User: The target is an ArsR family transcriptional regulator from Rhodocyclales.

Target sequence: MSFSDFLRKDLRLVILRILNDMPAYRANSSVLSNVLHQFGHTATRDQVKAELRWLEEIDCVSIEEAGSVLVATLKERGQNAAEGKTVIDGIARPRAH

Starting binder: MSREERVRELIERLERLAGENAEKVRQALSLLARFVRYAGGPSDEQIARFVEGVAARTDGISDEEKDLLIEIAKAL

Folding the sequences together gives this model.
Amino acid sequence: MSFSDFLRKDLRLVILRILNDMPAYRANSSVLSNVLHQFGHTATRDQVKAELRWLEEIDCVSIEEAGSVLVATLKERGQNAAEGKTVIDGIARPRAH
Amino acid sequence: MSREERVRELIERLERLAGENAEKVRQALSLLARFVRYAGGPSDEQIARFVEGVAARTDGISDEEKDLLIEIAKAL
Repeated sequence: MSFSDFLRKDLRLVILRILNDMPAYRANSSVLSNVLHQFGHTATRDQVKAELRWLEEIDCVSIEEAGSVLVATLKERGQNAAEGKTVIDGIARPRAH
Repeated sequence: MSREERVRELIERLERLAGENAEKVRQALSLLARFVRYAGGPSDEQIARFVEGVAARTDGISDEEKDLLIEIAKAL
């Protein structure tokens, strides 16, 4: 697995995990971008928005537009992926410890 | 020395070396730790390549900091 492939798959997983920890399983793209730095991701706000749209296409999140930001809400499939209960191509799989 | 004690000691050395850069190296270490975990025991070569990738996109990670990151990842 290449460095770039790992980064993209891990970014998607961490987005889902952040949402899973949020009240109402919901956060906007600006908040997500800021929190992602703590996990070692330097993705721009536009990159975060693009990944949220990708996650929406595969039914992991729902998205509401609010001015210049996207507001994402975690769906059941996304929660299962965040918790390692399902394997989704393109999303990193957390390993059990 | 146990694995856990070695990892703790190496992280302490990394943070002391980084000084004001400690937040940046902690963020890099967070990403590296997830890589080691998800790859399921990556080889020394895979670890080294990953650390080079992180350093290439992160300004201010010194060669000594890279070496410590590699040692930590090998001990995880």

Advisor: All structures and outcomes here come from computed predictions, not from measurement.

User: What does R34K do in the binder's second helix?

Advisor: It scores far below the starting design. Arg34 lies against the target's Asp10, Val14 and Phe39, forming a salt bridge with Asp10 and a hydrogen bond to the Phe39 backbone. With lysine, no reliable complex is predicted. The charge is unchanged, so the site probably needs arginine's broad, hydrogen-bonding guanidinium group.

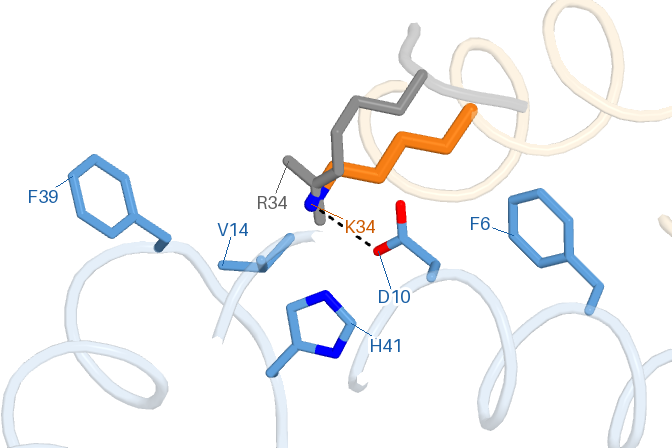
R34K by target Asp10, Val14 and Phe39, with the old side chain gray, the new one orange and target residues blue. These views use one predicted model apiece and draw its polar contacts as dashes; only those that persist from model to model count as bonds in the text.

User: And R37Y, in the same helix?

Advisor: That is a predicted loss. Arg37 only grazes the target's Arg95, and tyrosine merely brushes Pro94 and Arg95. Such faint contacts do not explain the drop.

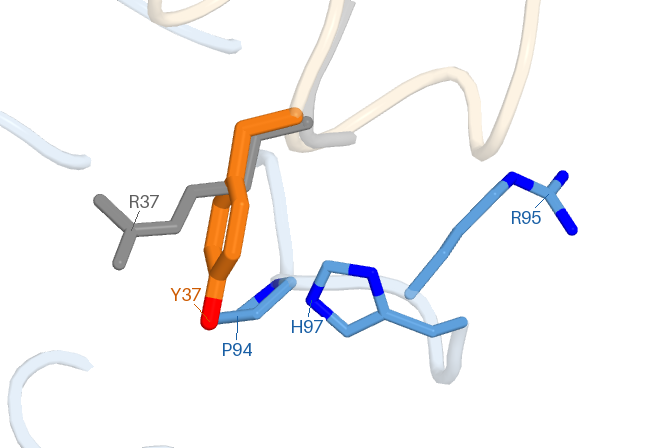
R37Y with target Pro94, Arg95 and His97.

User: What about L31D with Y38W?

Advisor: The pair is predicted to weaken binding greatly, leaving no dependable pose. Leu31 rests on the target's Phe6 and Leu7, while Tyr38 meets Phe6, Leu13, Ala92 and Pro94 and hydrogen-bonds to Arg17. A charge on a greasy patch or an oversized ring could each be responsible.

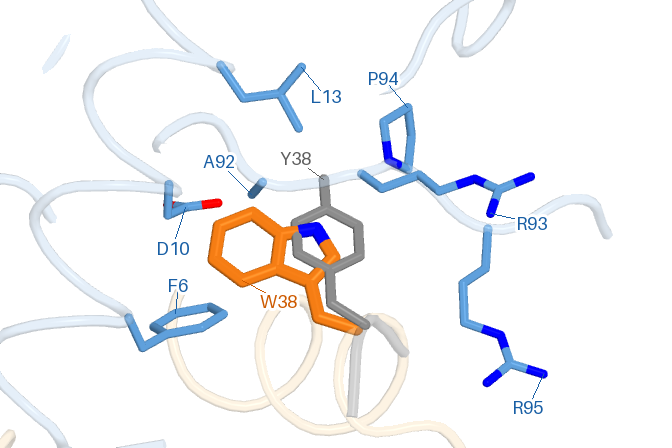
Y38W, overlaid on the earlier design's pose, with target Phe6, Leu13 and Pro94.

User: How does R37E fare?

Advisor: It scores above the starting design and becomes the incumbent. Where arginine skimmed the target's Arg95, glutamate forms a salt bridge with Arg17 and touches Pro94. A negative charge plausibly suits this arginine-rich area. The binder's Gln27 also gains contact with target Gly40.

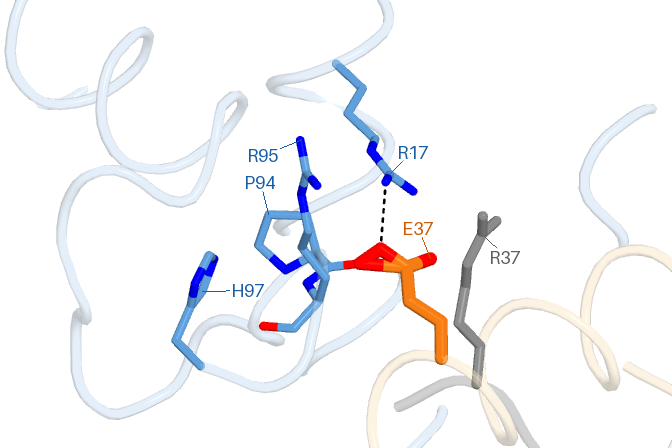
R37E with target Arg17, Pro94 and Arg95.

User: What happens with L31I?

Advisor: It is predicted to weaken binding. Leu31 now sits against the target's Leu7 and Gly40. Isoleucine keeps both and adds Phe6, but the binder's Glu37 loses touch with Pro94. Branching nearer the backbone may shift the fit, though the contacts offer no clear cause.

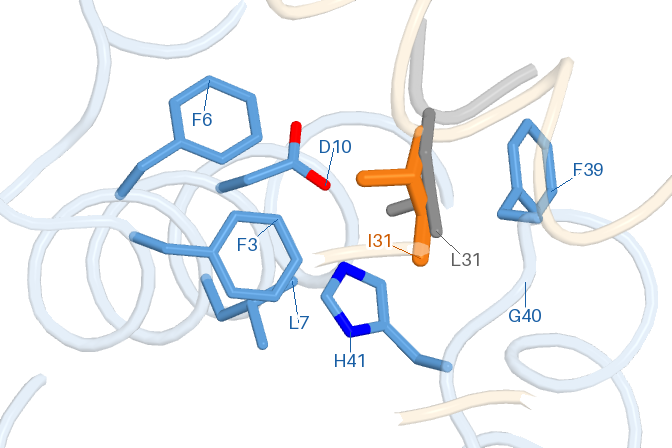
L31I with target Phe6, Leu7 and Gly40.

User: And Q27R, earlier in that helix?

Advisor: It scores level with the incumbent and is not kept. Glutamine and arginine both lie along the target's His37, Gln38 and Gly40, so the added charge seems to find no partner.

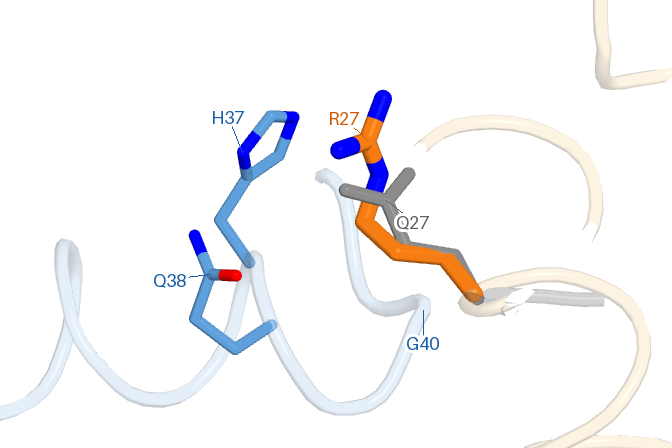
Q27R with target His37, Gln38 and Gly40.

User: What does Y38H do?

Advisor: It gives a predicted loss. In the incumbent, Tyr38 nestles among the target's Phe6, Asp10, Leu13, Ala92, Arg93 and Pro94, with its hydrogen bond now going to Asp10. Histidine meets only Met1 and Phe6, and seems too short to fill this pocket. The binder also loses its Gly40 contacts from Gln27 and Leu31, and Glu37's salt bridge.

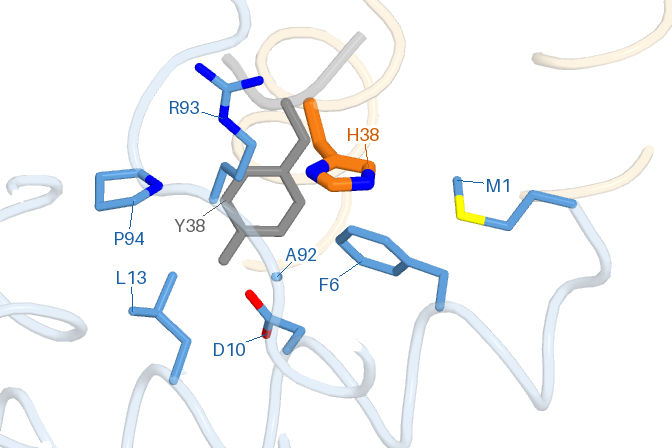
Y38H with target Met1, Phe6, Asp10 and Leu13.

User: What about T58F, in the loop after the binder's third helix?

Advisor: This substitution is predicted to strengthen binding, and it joins R37E in the incumbent. Thr58 has no consistent contact with the target, whereas phenylalanine reaches Gly40. Glycine has no side chain, so its exposed backbone may offer a good surface for a flat ring.

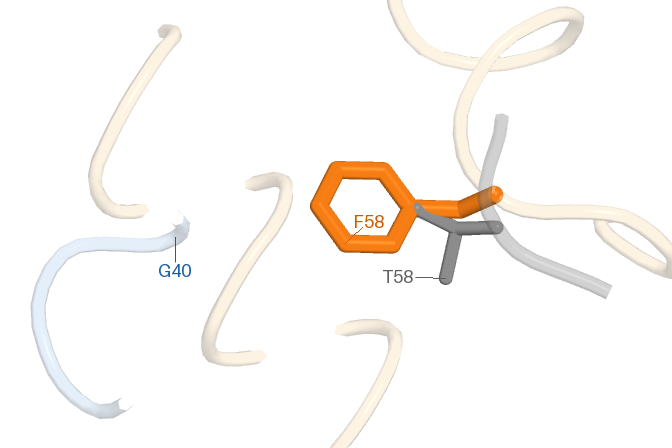
T58F with target Gly40.

User: Suppose F35W is combined with the reversion F58T?

Advisor: Together they score far below the incumbent. Trp35, in the second helix, keeps phenylalanine's contact with target Phe6 and adds Phe3, while Thr58 gives up Gly40. Binder residues 36, 37 and 39 gain backbone hydrogen bonds to the target's Arg95 or Arg93, but Leu31 loses Leu7, Tyr38 loses Pro94, and the binder's Phe50 loses Phe6. The new bonds apparently cannot make up for the lost packing.

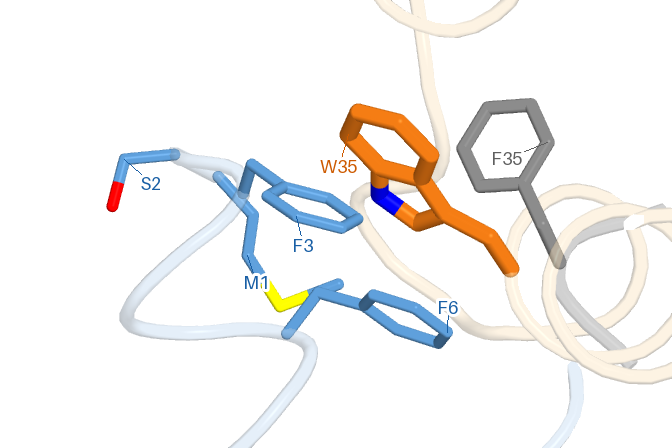
F35W with target Phe3 and Phe6.

User: How about Y38V?

Advisor: The result is a large predicted loss. Of tyrosine's whole pocket on the target, valine retains only Phe6, and it cannot hydrogen-bond to Asp10. As with histidine, a shorter side chain probably leaves the site unfilled.

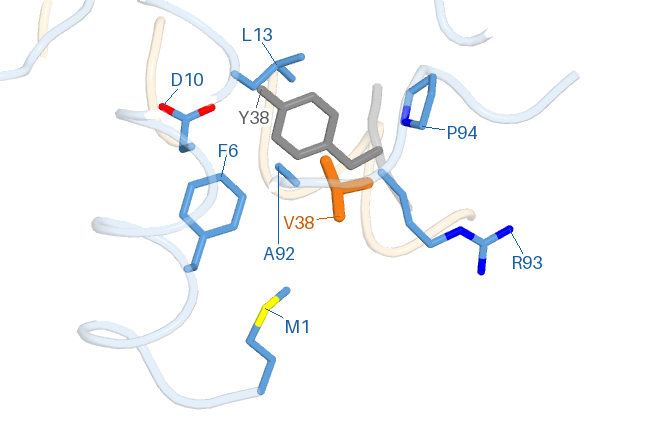
Y38V with target Phe6, Asp10, Leu13 and Pro94.

User: And F35W alone?

Advisor: It makes essentially no predicted difference, so Phe35 stays. Either ring leans on the target's Phe6. This suggests that the earlier pair suffered from removing Phe58, perhaps compounded by the tryptophan.

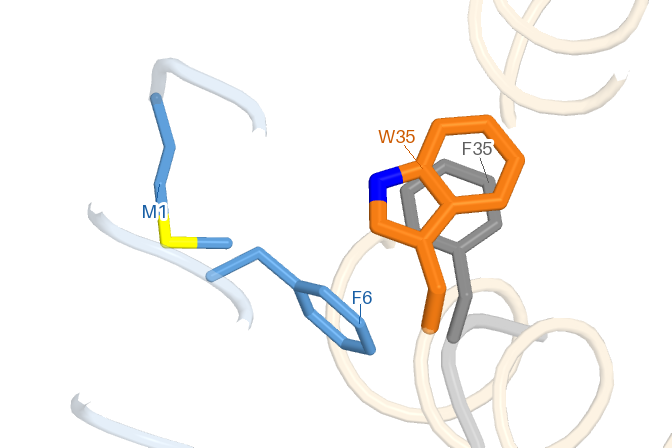
F35W with target Met1 and Phe6.

User: What comes of Q27N with V54A?

Advisor: This trial scores below the incumbent. Gln27 now hydrogen-bonds to the target's His37 backbone, while the shorter asparagine keeps only the Gly40 contact. Ala54, in the third helix, still touches target Phe3 as valine does. The binder's Ser30 gains a hydrogen bond to the Phe39 backbone, but Arg57 loses its bonds to the Gly40 backbone and Thr42, and Phe58 leaves Gly40. Neither substitution can be singled out.

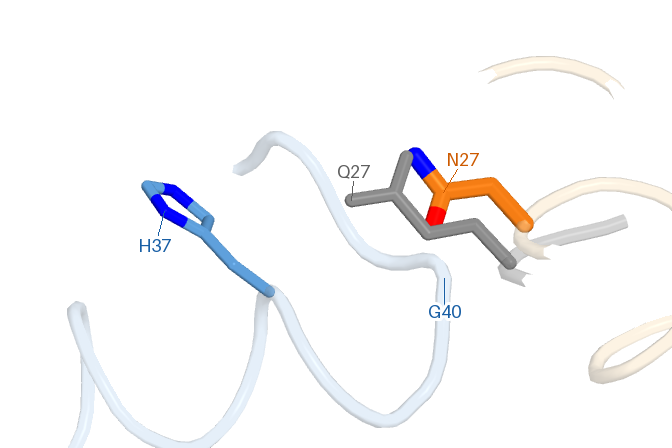
Q27N with target His37 and Gly40.

User: What does L31T do?

Advisor: Binding is predicted to weaken sharply. Leucine presses against the target's Leu7 and Gly40, whereas threonine only skims them, along with Phe6 and Phe39. It is probably too small and polar for this hydrophobic spot.

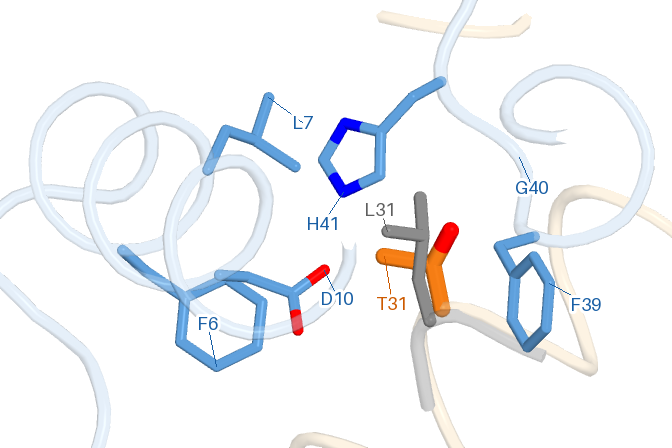
L31T with target Phe6, Leu7, Phe39 and Gly40.

User: And Q27N with L31S?

Advisor: They bring a large predicted loss, with no credible bound arrangement. The substitutions replace Gln27, which bonds to the target's His37 backbone, and Leu31, which covers Leu7 and Gly40. A small polar residue at 31 is a likely cause, given the threonine result, but Asn27 may contribute.

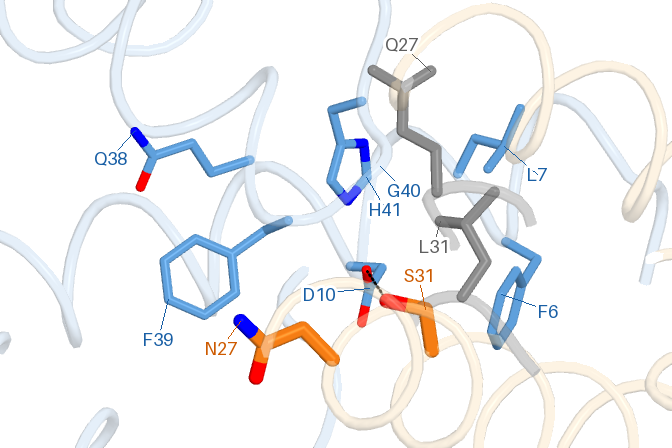
L31S and Q27N with target Leu7, Gln38, Phe39 and Gly40.

User: What about L31I with G53D?

Advisor: The combination scores above the incumbent and replaces it. Ile31 keeps leucine's contacts with the target's Leu7 and Gly40. In the third helix, Gly53 hardly reaches target Phe3, while aspartate settles against it and may also steady the helix. L31I alone was a predicted loss, which points toward Asp53, but that trial lacked Phe58 and G53D is not tested separately, so the credit stays with the pair.

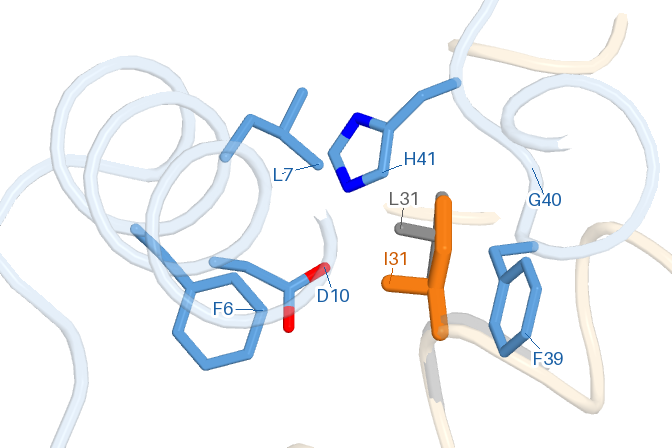
L31I with target Phe6, Leu7 and Gly40.

User: How does V54I compare?

Advisor: It scores about even with the incumbent, and Val54 remains. Both side chains touch the target's Phe3, and the extra carbon finds no new partner.

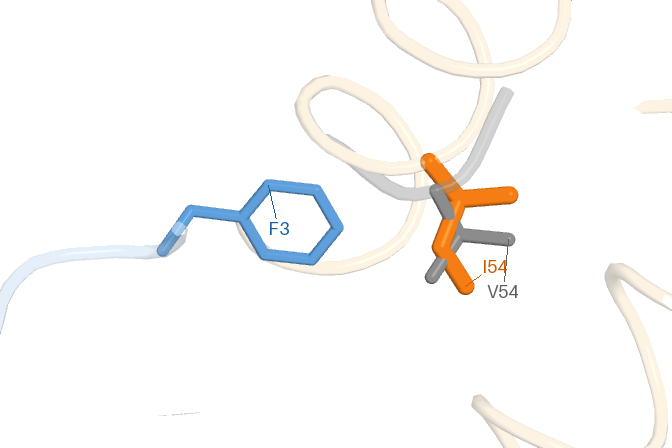
V54I with target Phe3.

User: Which design is best overall?

Advisor: The one carrying R37E, T58F, L31I and G53D. It scores far above the start, and its interface is predicted with confidence.

Final binder: MSREERVRELIERLERLAGENAEKVRQALSILARFVEYAGGPSDEQIARFVEDVAARFDGISDEEKDLLIEIAKAL

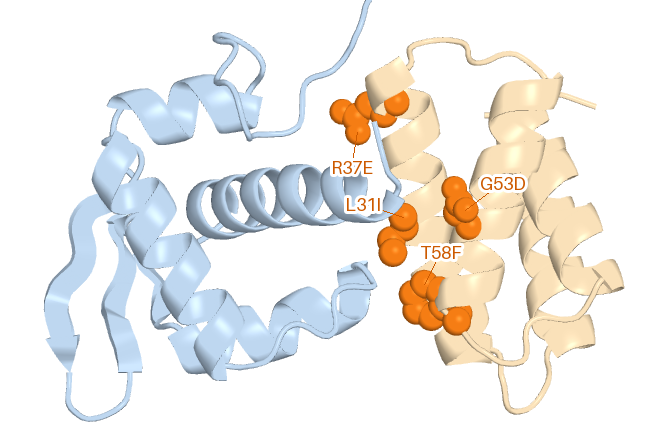
The final complex, with the target pale blue, the binder pale orange and side chains that differ from the start as orange spheres.

User: What does this target want from a binder?

Advisor: The predictions favor a second helix anchored by Arg34, which pairs with the target's Asp10 and bonds to the Phe39 backbone, and by Tyr38, which fills the pocket around Phe6, Leu13 and Pro94. Binder position 31 needs a sizeable aliphatic side chain against Leu7 and Gly40: leucine, or isoleucine in the company of Asp53 and Phe58. Glutamate is favored at 37, opposite the target's Arg17, and phenylalanine at 58, over Gly40.

The binder's Phe50, Asp53, Val54 and Arg57 cover target Phe3, with Arg57 also bonding to Gly40 and Thr42, although Phe50 and Arg57 are never varied. Arginine at 27, tryptophan at 35 and isoleucine at 54 each look neutral on their own. The predictions argue against lysine at 34, tyrosine at 37, shorter side chains at 38, small polar residues at 31 and giving up the ring at 58.